Mutating a helical minibinder against a MarR family regulator

The starting design is a 65-residue minibinder that rests two helices against a MarR family transcriptional regulator from Alphaproteobacteria. All structures and binding effects described here are computed, not measured.

Target sequence: MAARTPAKGDNLRHQALALEKAIRRIVRANDVQSRAVAKQCGLTSAQLVICRGIHELGEVTTTALSAYADLSAATVVTVLDNLEMRGLIERYRSLADRRIVHTRLTETGRTIMAKAPRPLGEAALKRLKALDADARRGLVASAAHVADLLERDVPEQAAPPAGQPLAPARSAR

Starting design: SELIRELKKRIEGLSKILFKLWKKIMKEEGKGNEEMARKLKRIQRRVFRIHKALMRRLSEAKAAQ

Modelled complex:
């Protein structure tokens, strides 16, 4: 364990390492939860992520799903074919531009997603509810800032991290 | 728009049938009944083709409005 020094760079390095460790733990926990939920729903992890993307984004294109899920367009199409065959989604052409194909959940798909455990999980949600309002607001704000920091740190040349995609930034109305 | 309403109803019914077929397929595969699962998958594909045809018909009806 290195002793703390007065150098400004040492404090930043310690904070960056701690943040990196926290991020790894969050990613692992989310991955574990996602696989458990997928199994409960009778879905693969890729299928679950795609269904969540359609649920959150609404009427959505293959391109948007590819970015959301961090999966190739070919993989997304294969997943969508399977989900459509199972009666969980349907695809149709845009009324505004018939060259564009949209995807949405069927009634059955919406029912399954409504019954799916929340991504946060019941135990974590209970712990979140147990915080006072100020602590909860601070936690949410800090998590949002970390997400924003990471998204801005993936410029025009960086590939997305392997594995789980980052959630979309809070969108304008 | 009675046509659009009827097509939507039929499409949703087929989606429910596709899901029920999928559940039966998973159950038979879990039992190791591969021949029954293959038979059910053939039925599933037939229902799916009808569903796709109705989706195309719905798109055409909406475009004509």
């Amino acid at each position: 364990m290195a002793a703390r020094t007065p150098a400004k760079g040492d404090n930043l390095r310690h904070q960056a390492l701690a943040l990196e460790k926290a991020i790894r733990r969050i990613v692992r926990a989310n991955d574990v939860q996602s696989r458990a939920v997928a199994k409960q729903c009778g879905l693969t992890s890729a299928q679950l992520v795609i269904c969540r993307g359609i649920h959150e984004l609404g009427e959505v294109t293959t391109t948007a799903l590819s970015a959301y899920a961090d999966l190739s367009a070919a993989t997304v199409v294969t997943v969508l074919d399977n989900l459509e065959m199972r009666g969980l989604i349907e695809r149709y052409r845009s009324l505004a531009d018939r060259r564009i194909v949209h995807t949405r959940l069927t009634e059955t798909g919406r029912t399954i997603m409504a019954k799916a455990p929340r991504p946060l999980g019941e135990a974590a949600l209970k712990r979140l509810k147990a915080l006072d309002a100020d602590a909860r607001r601070g936690l949410v704000a800090s998590a949002a800032h970390v997400a924003d920091l990471l998204e801005r740190d993936v410029p025009e040349q960086a590939a997305p991290p392997a594995g789980q995609p980052l959630a979309p930034a809070r969108s304008a109305r | 728009s009675e046509l659009i309403r009827e097509l939507k109803k039929r499409i949703e019914g087929l989606s429910k049938i596709l899901f029920k077929l999928w559940k039966k397929i998973m159950k038979e595969e879990g039992k190791g009944n591969e021949e029954m699962a293959r038979k059910l998958k053939r039925i599933q594909r037939r229902v799916f083709r009808i569903h796709k045809a109705l989706m195309r018909r719905l798109s055409e009806a909406k475009a004509a409005q």

On the binder's first helix, Glu12, Ser15 and Lys16 meet the target around Thr106 and Glu107, while binder Leu18, Phe19 and Trp22 gather around target Arg86 to Leu88. On the second helix, Gln44, Phe48 and Lys52 cover target Glu84 and Met85. Each candidate is made from, and compared with, the working design, meaning the best so far.

What happens on changing binder glutamate 12 to lysine and serine 59 to tryptophan?

Prediction: This candidate is expected to be a far weaker binder. Glu12 lies against the like-charged target Glu107, and Ser59 hydrogen-bonds to target Arg98. The mutant cannot be placed reliably, and neither mutation can be singled out.

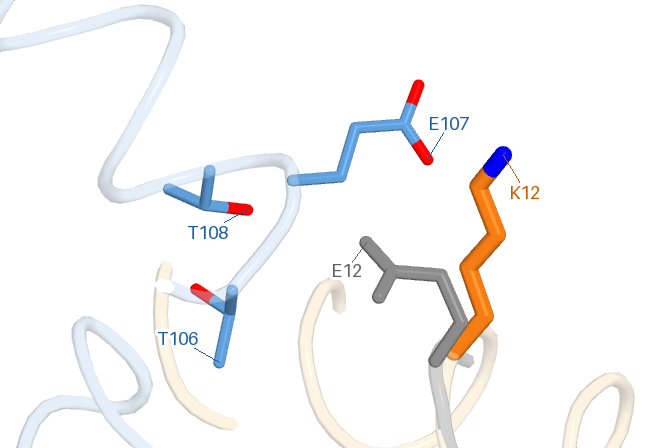
Glutamate 12 (gray) to lysine (orange), overlaid on the earlier pose, with target Thr106, Glu107 and Thr108 (blue). Dashes in these pictures mark polar contacts in a single prediction; some don't hold up in repeat predictions, and the text doesn't count them.

What about lysine 62 to arginine, late in the second helix?

Prediction: The mutation is predicted to be neutral and is not kept. Either side chain touches target Leu95 and holds a positive charge near target Arg104.

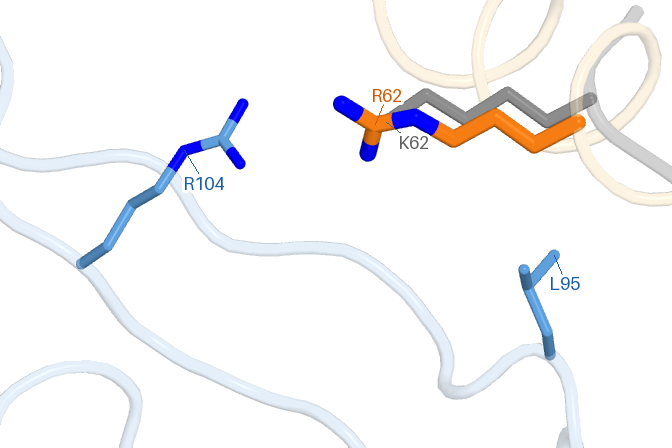
Lysine 62 to arginine, with target Leu95 and Arg104.

How does methionine 55 to glutamine, on the same helix, fare?

Prediction: It is predicted to weaken binding. Met55 rests on Glu90 in a target strand. Glutamine gives no dependable pose, and may be too polar for this packing role.

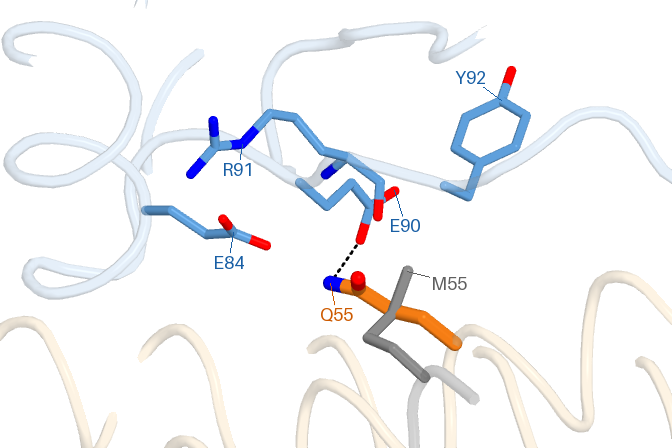
Methionine 55 to glutamine, with target Glu84, Glu90, Arg91 and Tyr92.

What follows from phenylalanine 48 to leucine?

Prediction: A much weaker binder is expected. The ring covers target Glu84 and Met85, a helical surface that the smaller leucine probably covers less well, though its placement is uncertain.

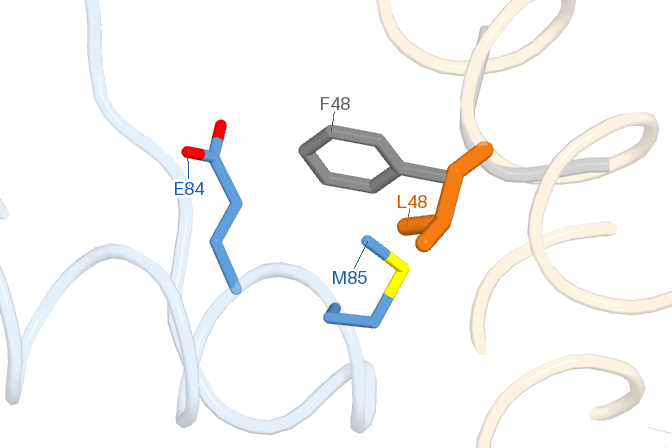
Phenylalanine 48 to leucine, overlaid on the earlier pose, with target Glu84 and Met85.

What does lysine 52 to arginine do?

Prediction: The change is predicted to be deleterious. Lys52 forms a salt bridge with target Glu84, close to target Arg91. Arginine keeps the charge but yields no reliable pose, suggesting that shape also matters.

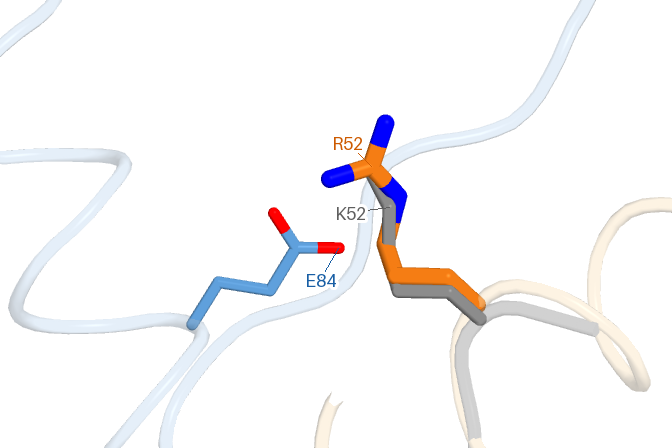
Lysine 52 to arginine, with target Glu84.

How does glutamate 12 to asparagine compare?

Prediction: Binding is predicted to weaken. Asparagine removes the like charge beside target Glu107, but may be too short to preserve glutamate's packing there. Its own contacts are unresolved.

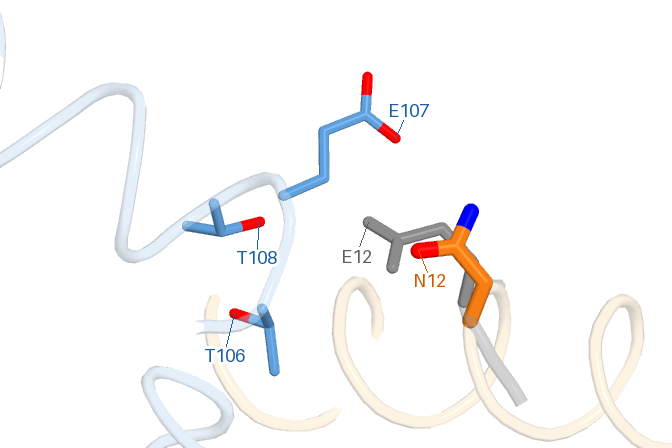
Glutamate 12 to asparagine, with target Thr106, Glu107 and Thr108.

What is the effect of leucine 18 to isoleucine?

Prediction: It is predicted to be strongly deleterious. Leu18 lies on target Gly87, a loop residue with no side chain. Isoleucine branches nearer its backbone and may fit poorly, though no trustworthy pose confirms this.

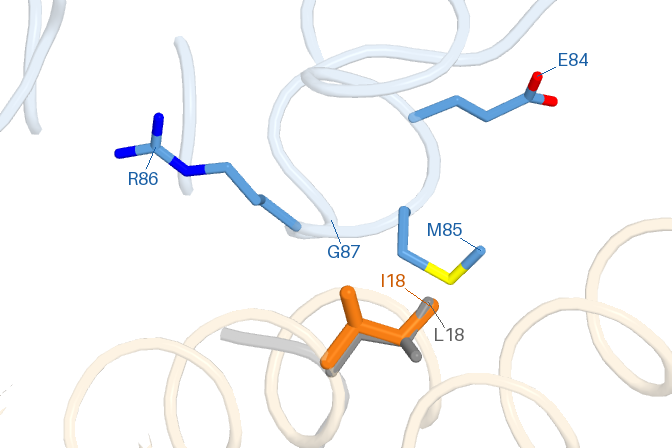
Leucine 18 to isoleucine, overlaid on the earlier pose, with target Glu84 to Gly87.

What about glutamate 12 to methionine together with lysine 16 to arginine?

Prediction: The pair is predicted to weaken binding greatly. Both original residues meet target Glu107, Lys16 through a salt bridge. The new contacts are uncertain, and the two effects cannot be separated.

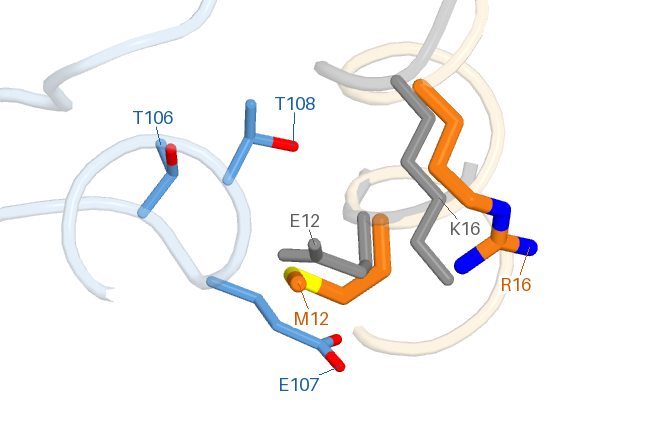
Glutamate 12 to methionine and lysine 16 to arginine, overlaid on the earlier pose, with target Thr106 to Thr108.

How does leucine 18 to phenylalanine fare?

Prediction: This is expected to be a much weaker binder. No clear pose emerges, and the ring may be too bulky for leucine's place against target Gly87.

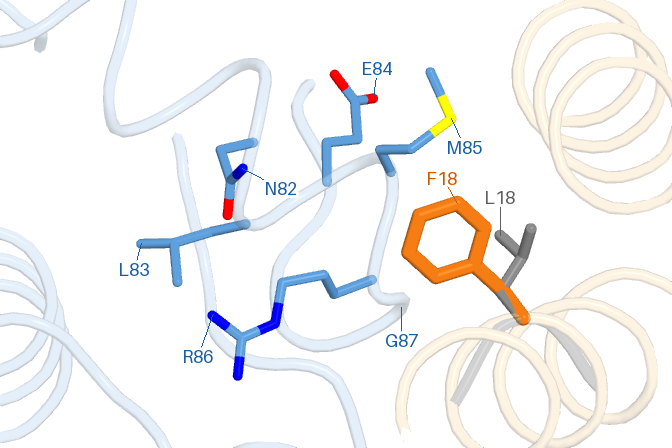
Leucine 18 to phenylalanine, overlaid on the earlier pose, with target Asn82 to Gly87.

What follows from tryptophan 22 to glycine with methionine 36 to glutamate?

Prediction: The pair is predicted to strengthen binding, and this candidate becomes the working design. Trp22 lies against target Gly42 and Arg86, whereas glycine only grazes Arg86. Position 36, on the second helix, has no lasting target contact in either form. Elsewhere, binder Glu12 gains hydrogen bonds to target Thr108, binder Ser15 settles on target Gly87, and binder Lys16 loses its salt bridge. Removing bulk may let the helix reseat, but neither mutation is tested alone.

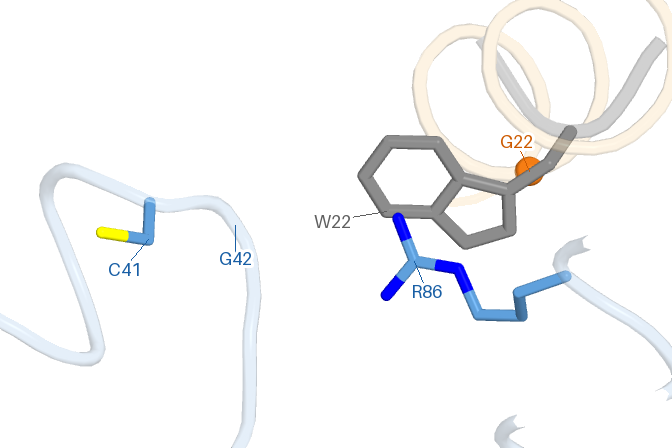
Tryptophan 22 to glycine, with target Cys41, Gly42 and Arg86.

What do serine 15 to lysine and lysine 62 to arginine do together?

Prediction: They are predicted to be strongly deleterious. Ser15 sits against target Gly87 and Thr106, and Lys62 near target Arg104. The mutant's pose is uncertain, but the earlier neutral result for Arg62 makes crowding by Lys15 the likelier cause.

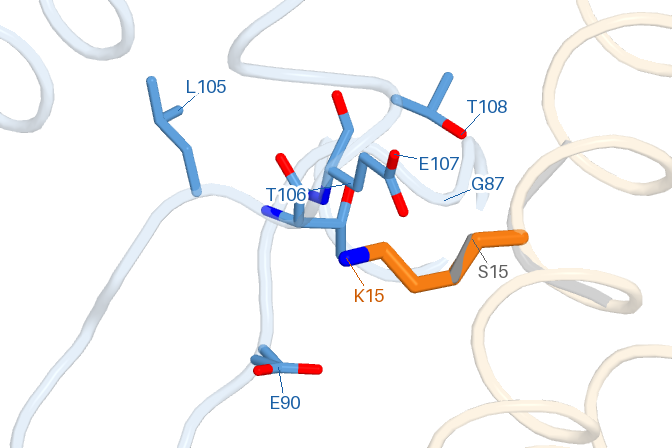
Serine 15 to lysine, overlaid on the earlier pose, with target Gly87, Glu90 and Leu105 to Thr108.

What about leucine 18 to tyrosine?

Prediction: Binding is predicted to weaken sharply. Leu18 now touches target Arg86 as well as Gly87. Like phenylalanine, tyrosine leaves the binder without a convincing placement, again suggesting too little room for a ring.

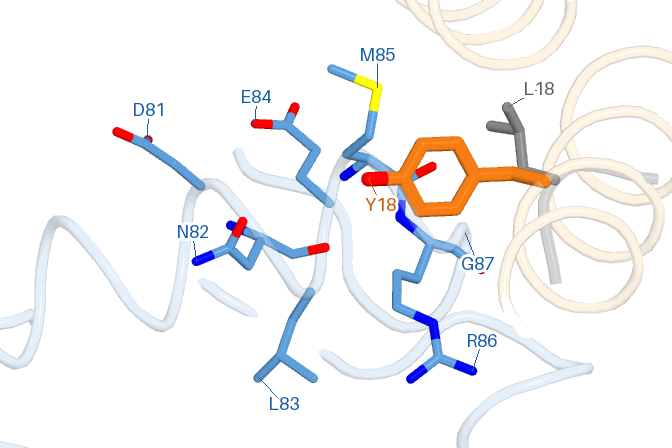
Leucine 18 to tyrosine, overlaid on the earlier pose, with target Asp81 to Gly87.

How does glutamate 12 to arginine compare?

Prediction: It is expected to give a weaker binder. Arginine keeps the packing on target Glu107 and adds a salt bridge, but loses glutamate's hydrogen bonds to the Glu107 and Thr108 backbone and the Thr108 side chain. Those bonds appear to be worth more than pairing opposite charges.

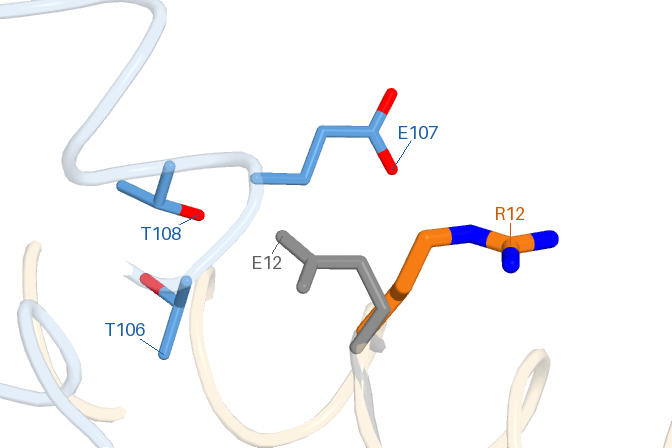
Glutamate 12 to arginine, with target Thr106, Glu107 and Thr108.

What is the effect of glutamine 44 to asparagine?

Prediction: The mutation is predicted to weaken binding greatly. Gln44 leans on target Met85, which an amide one carbon shorter may not reach. The mutant's contacts cannot be assigned.

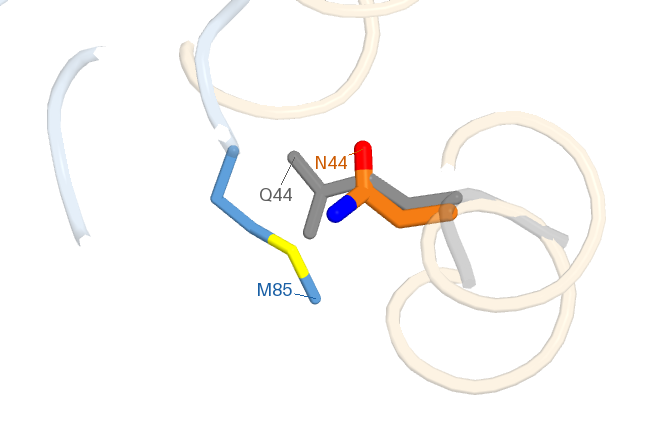
Glutamine 44 to asparagine, with target Met85.

What does phenylalanine 19 to tyrosine do?

Prediction: It is predicted to be beneficial and is carried forward. Tyrosine preserves the packing against target Leu88, Thr108 and Ile112, along with the main-chain hydrogen bond to target Arg86. It adds a hydrogen bond to the backbone of target Cys41, so the new hydroxyl probably explains the gain.

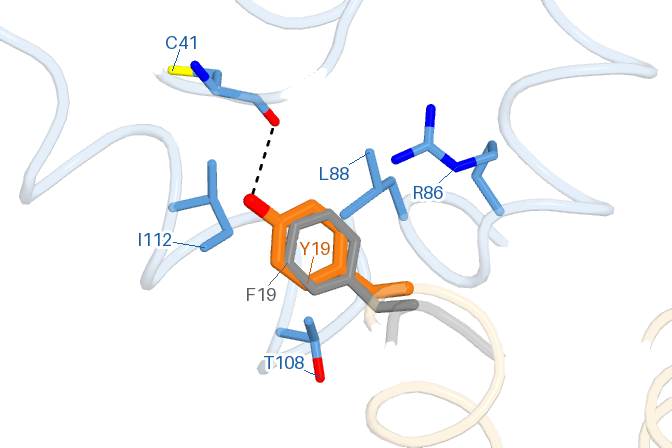
Phenylalanine 19 to tyrosine, with target Cys41, Arg86, Leu88, Thr108 and Ile112.

How does glutamate 12 to aspartate fare alongside leucine 18 to phenylalanine?

Prediction: A far weaker binder is expected, with no reliable pose. Aspartate may be too short for glutamate's hydrogen bonds to target Glu107 and Thr108. However, the earlier result for Phe18 suggests that disturbing leucine's fit on target Arg86 and Gly87 could suffice.

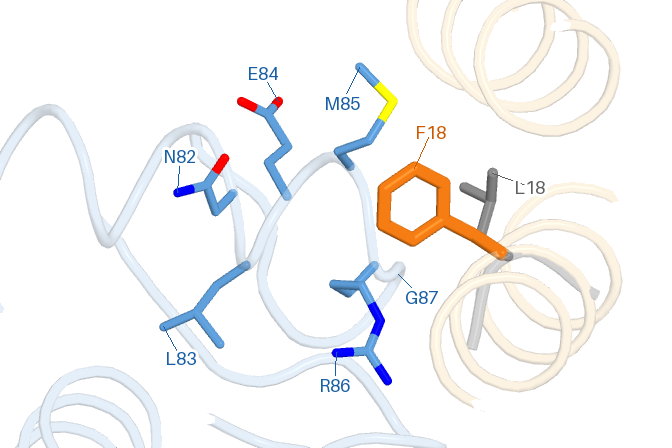
Leucine 18 to phenylalanine, overlaid on the earlier pose, with target Asn82 to Gly87.

What follows from tyrosine 19 to arginine with phenylalanine 48 to methionine?

Prediction: Together they are predicted to be strongly deleterious. The binder gives up the ring on target Leu88, Thr108 and Ile112 and the ring on target Glu84 and Met85. Its placement becomes uncertain, and either loss could be responsible.

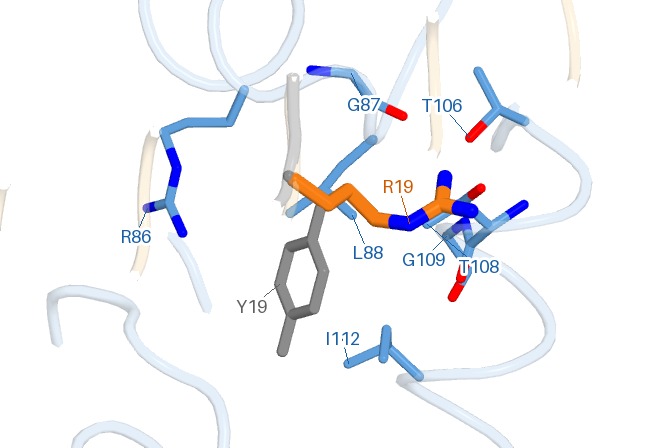
Tyrosine 19 to arginine, overlaid on the earlier pose, with target residues including Arg86, Leu88, Thr108 and Ile112.

What about histidine 51 to lysine, on the second helix?

Prediction: This candidate is expected to be a stronger binder and becomes the working design. Histidine has no persistent target contact, and lysine only brushes target Gly87, Ile89 and Thr106. Binder Ser15 loses its contact with Thr106, while binder Lys62 is no longer close to target Arg104. Reduced repulsion may help, but the contacts do not clearly explain the gain.

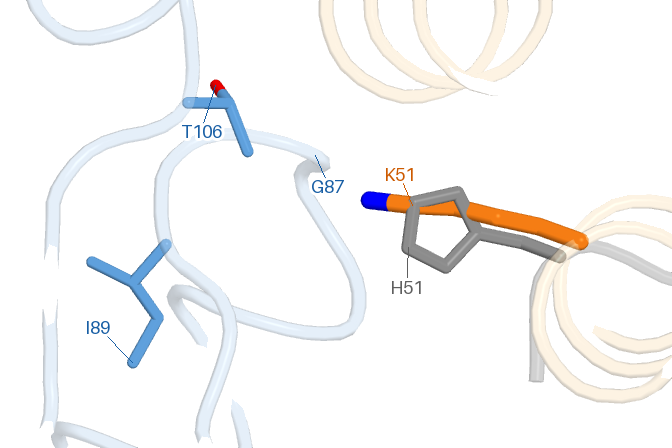
Histidine 51 to lysine, with target Gly87, Ile89 and Thr106.

What do glutamate 12 to arginine and lysine 23 to glutamine, both on the first helix, do together?

Prediction: They are predicted to weaken binding. Lys23 only skims target Gly42 and Arg86, whereas glutamine hydrogen-bonds to Arg86, and binder Lys51 gains contact with target Glu90. Arg12 again trades the hydrogen bonds to target Glu107 and Thr108 for a salt bridge with Glu107, which plausibly outweighs those gains.

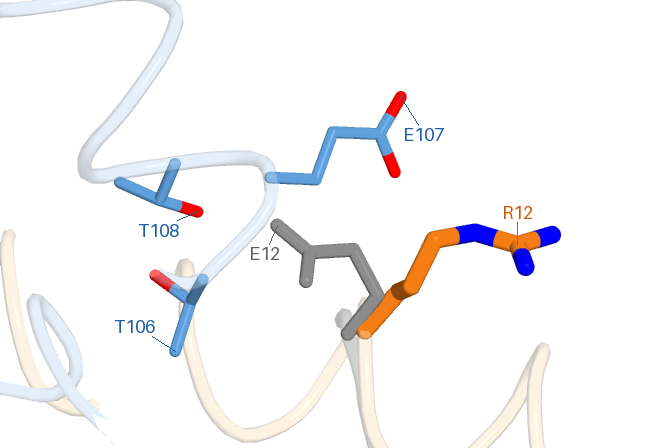
Glutamate 12 to arginine, with target Thr106, Glu107 and Thr108.

The best design overall carries tryptophan 22 to glycine, methionine 36 to glutamate, phenylalanine 19 to tyrosine and histidine 51 to lysine. It is expected to be a far stronger binder than the starting design, and its interface is modelled with confidence.

Final design: SELIRELKKRIEGLSKILYKLGKKIMKEEGKGNEEEARKLKRIQRRVFRIKKALMRRLSEAKAAQ

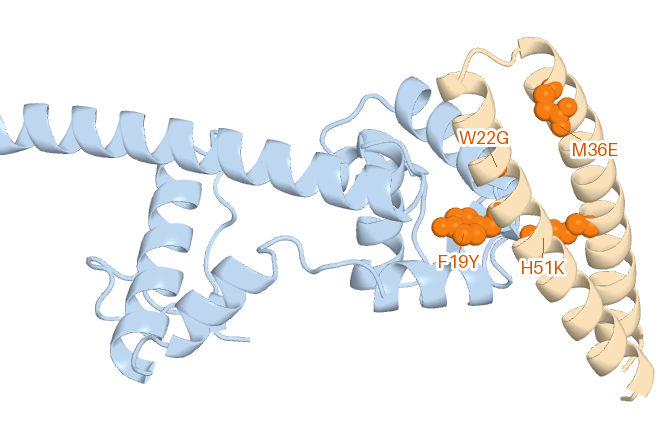
The final complex, with the target pale blue, the binder pale orange and side chains that differ from the start as orange spheres.

Against this target, the predictions favor a first helix that fits closely and hydrogen-bonds to the target's backbone. That means glutamate at binder position 12 for target Glu107 and Thr108, and tyrosine at 19 to cover target Leu88 and Ile112 while reaching Cys41. They favor leucine at 18 and probably a small residue at 15, both over target Gly87. Binder Met26 also rests on target Gly42 and Leu43, though alternatives are untested.

On the second helix, the predictions favor Gln44 and aromatic Phe48 over target Met85, Lys52 paired with target Glu84, Met55 against target Glu90, and lysine at 51. Binder Gly22 and Glu36 are supported only as a pair. They argue against rings or isoleucine at 18, against replacing Glu12 merely to complement a nearby charge, and against assuming that similar side chains are interchangeable at 44, 48, 52 or 55.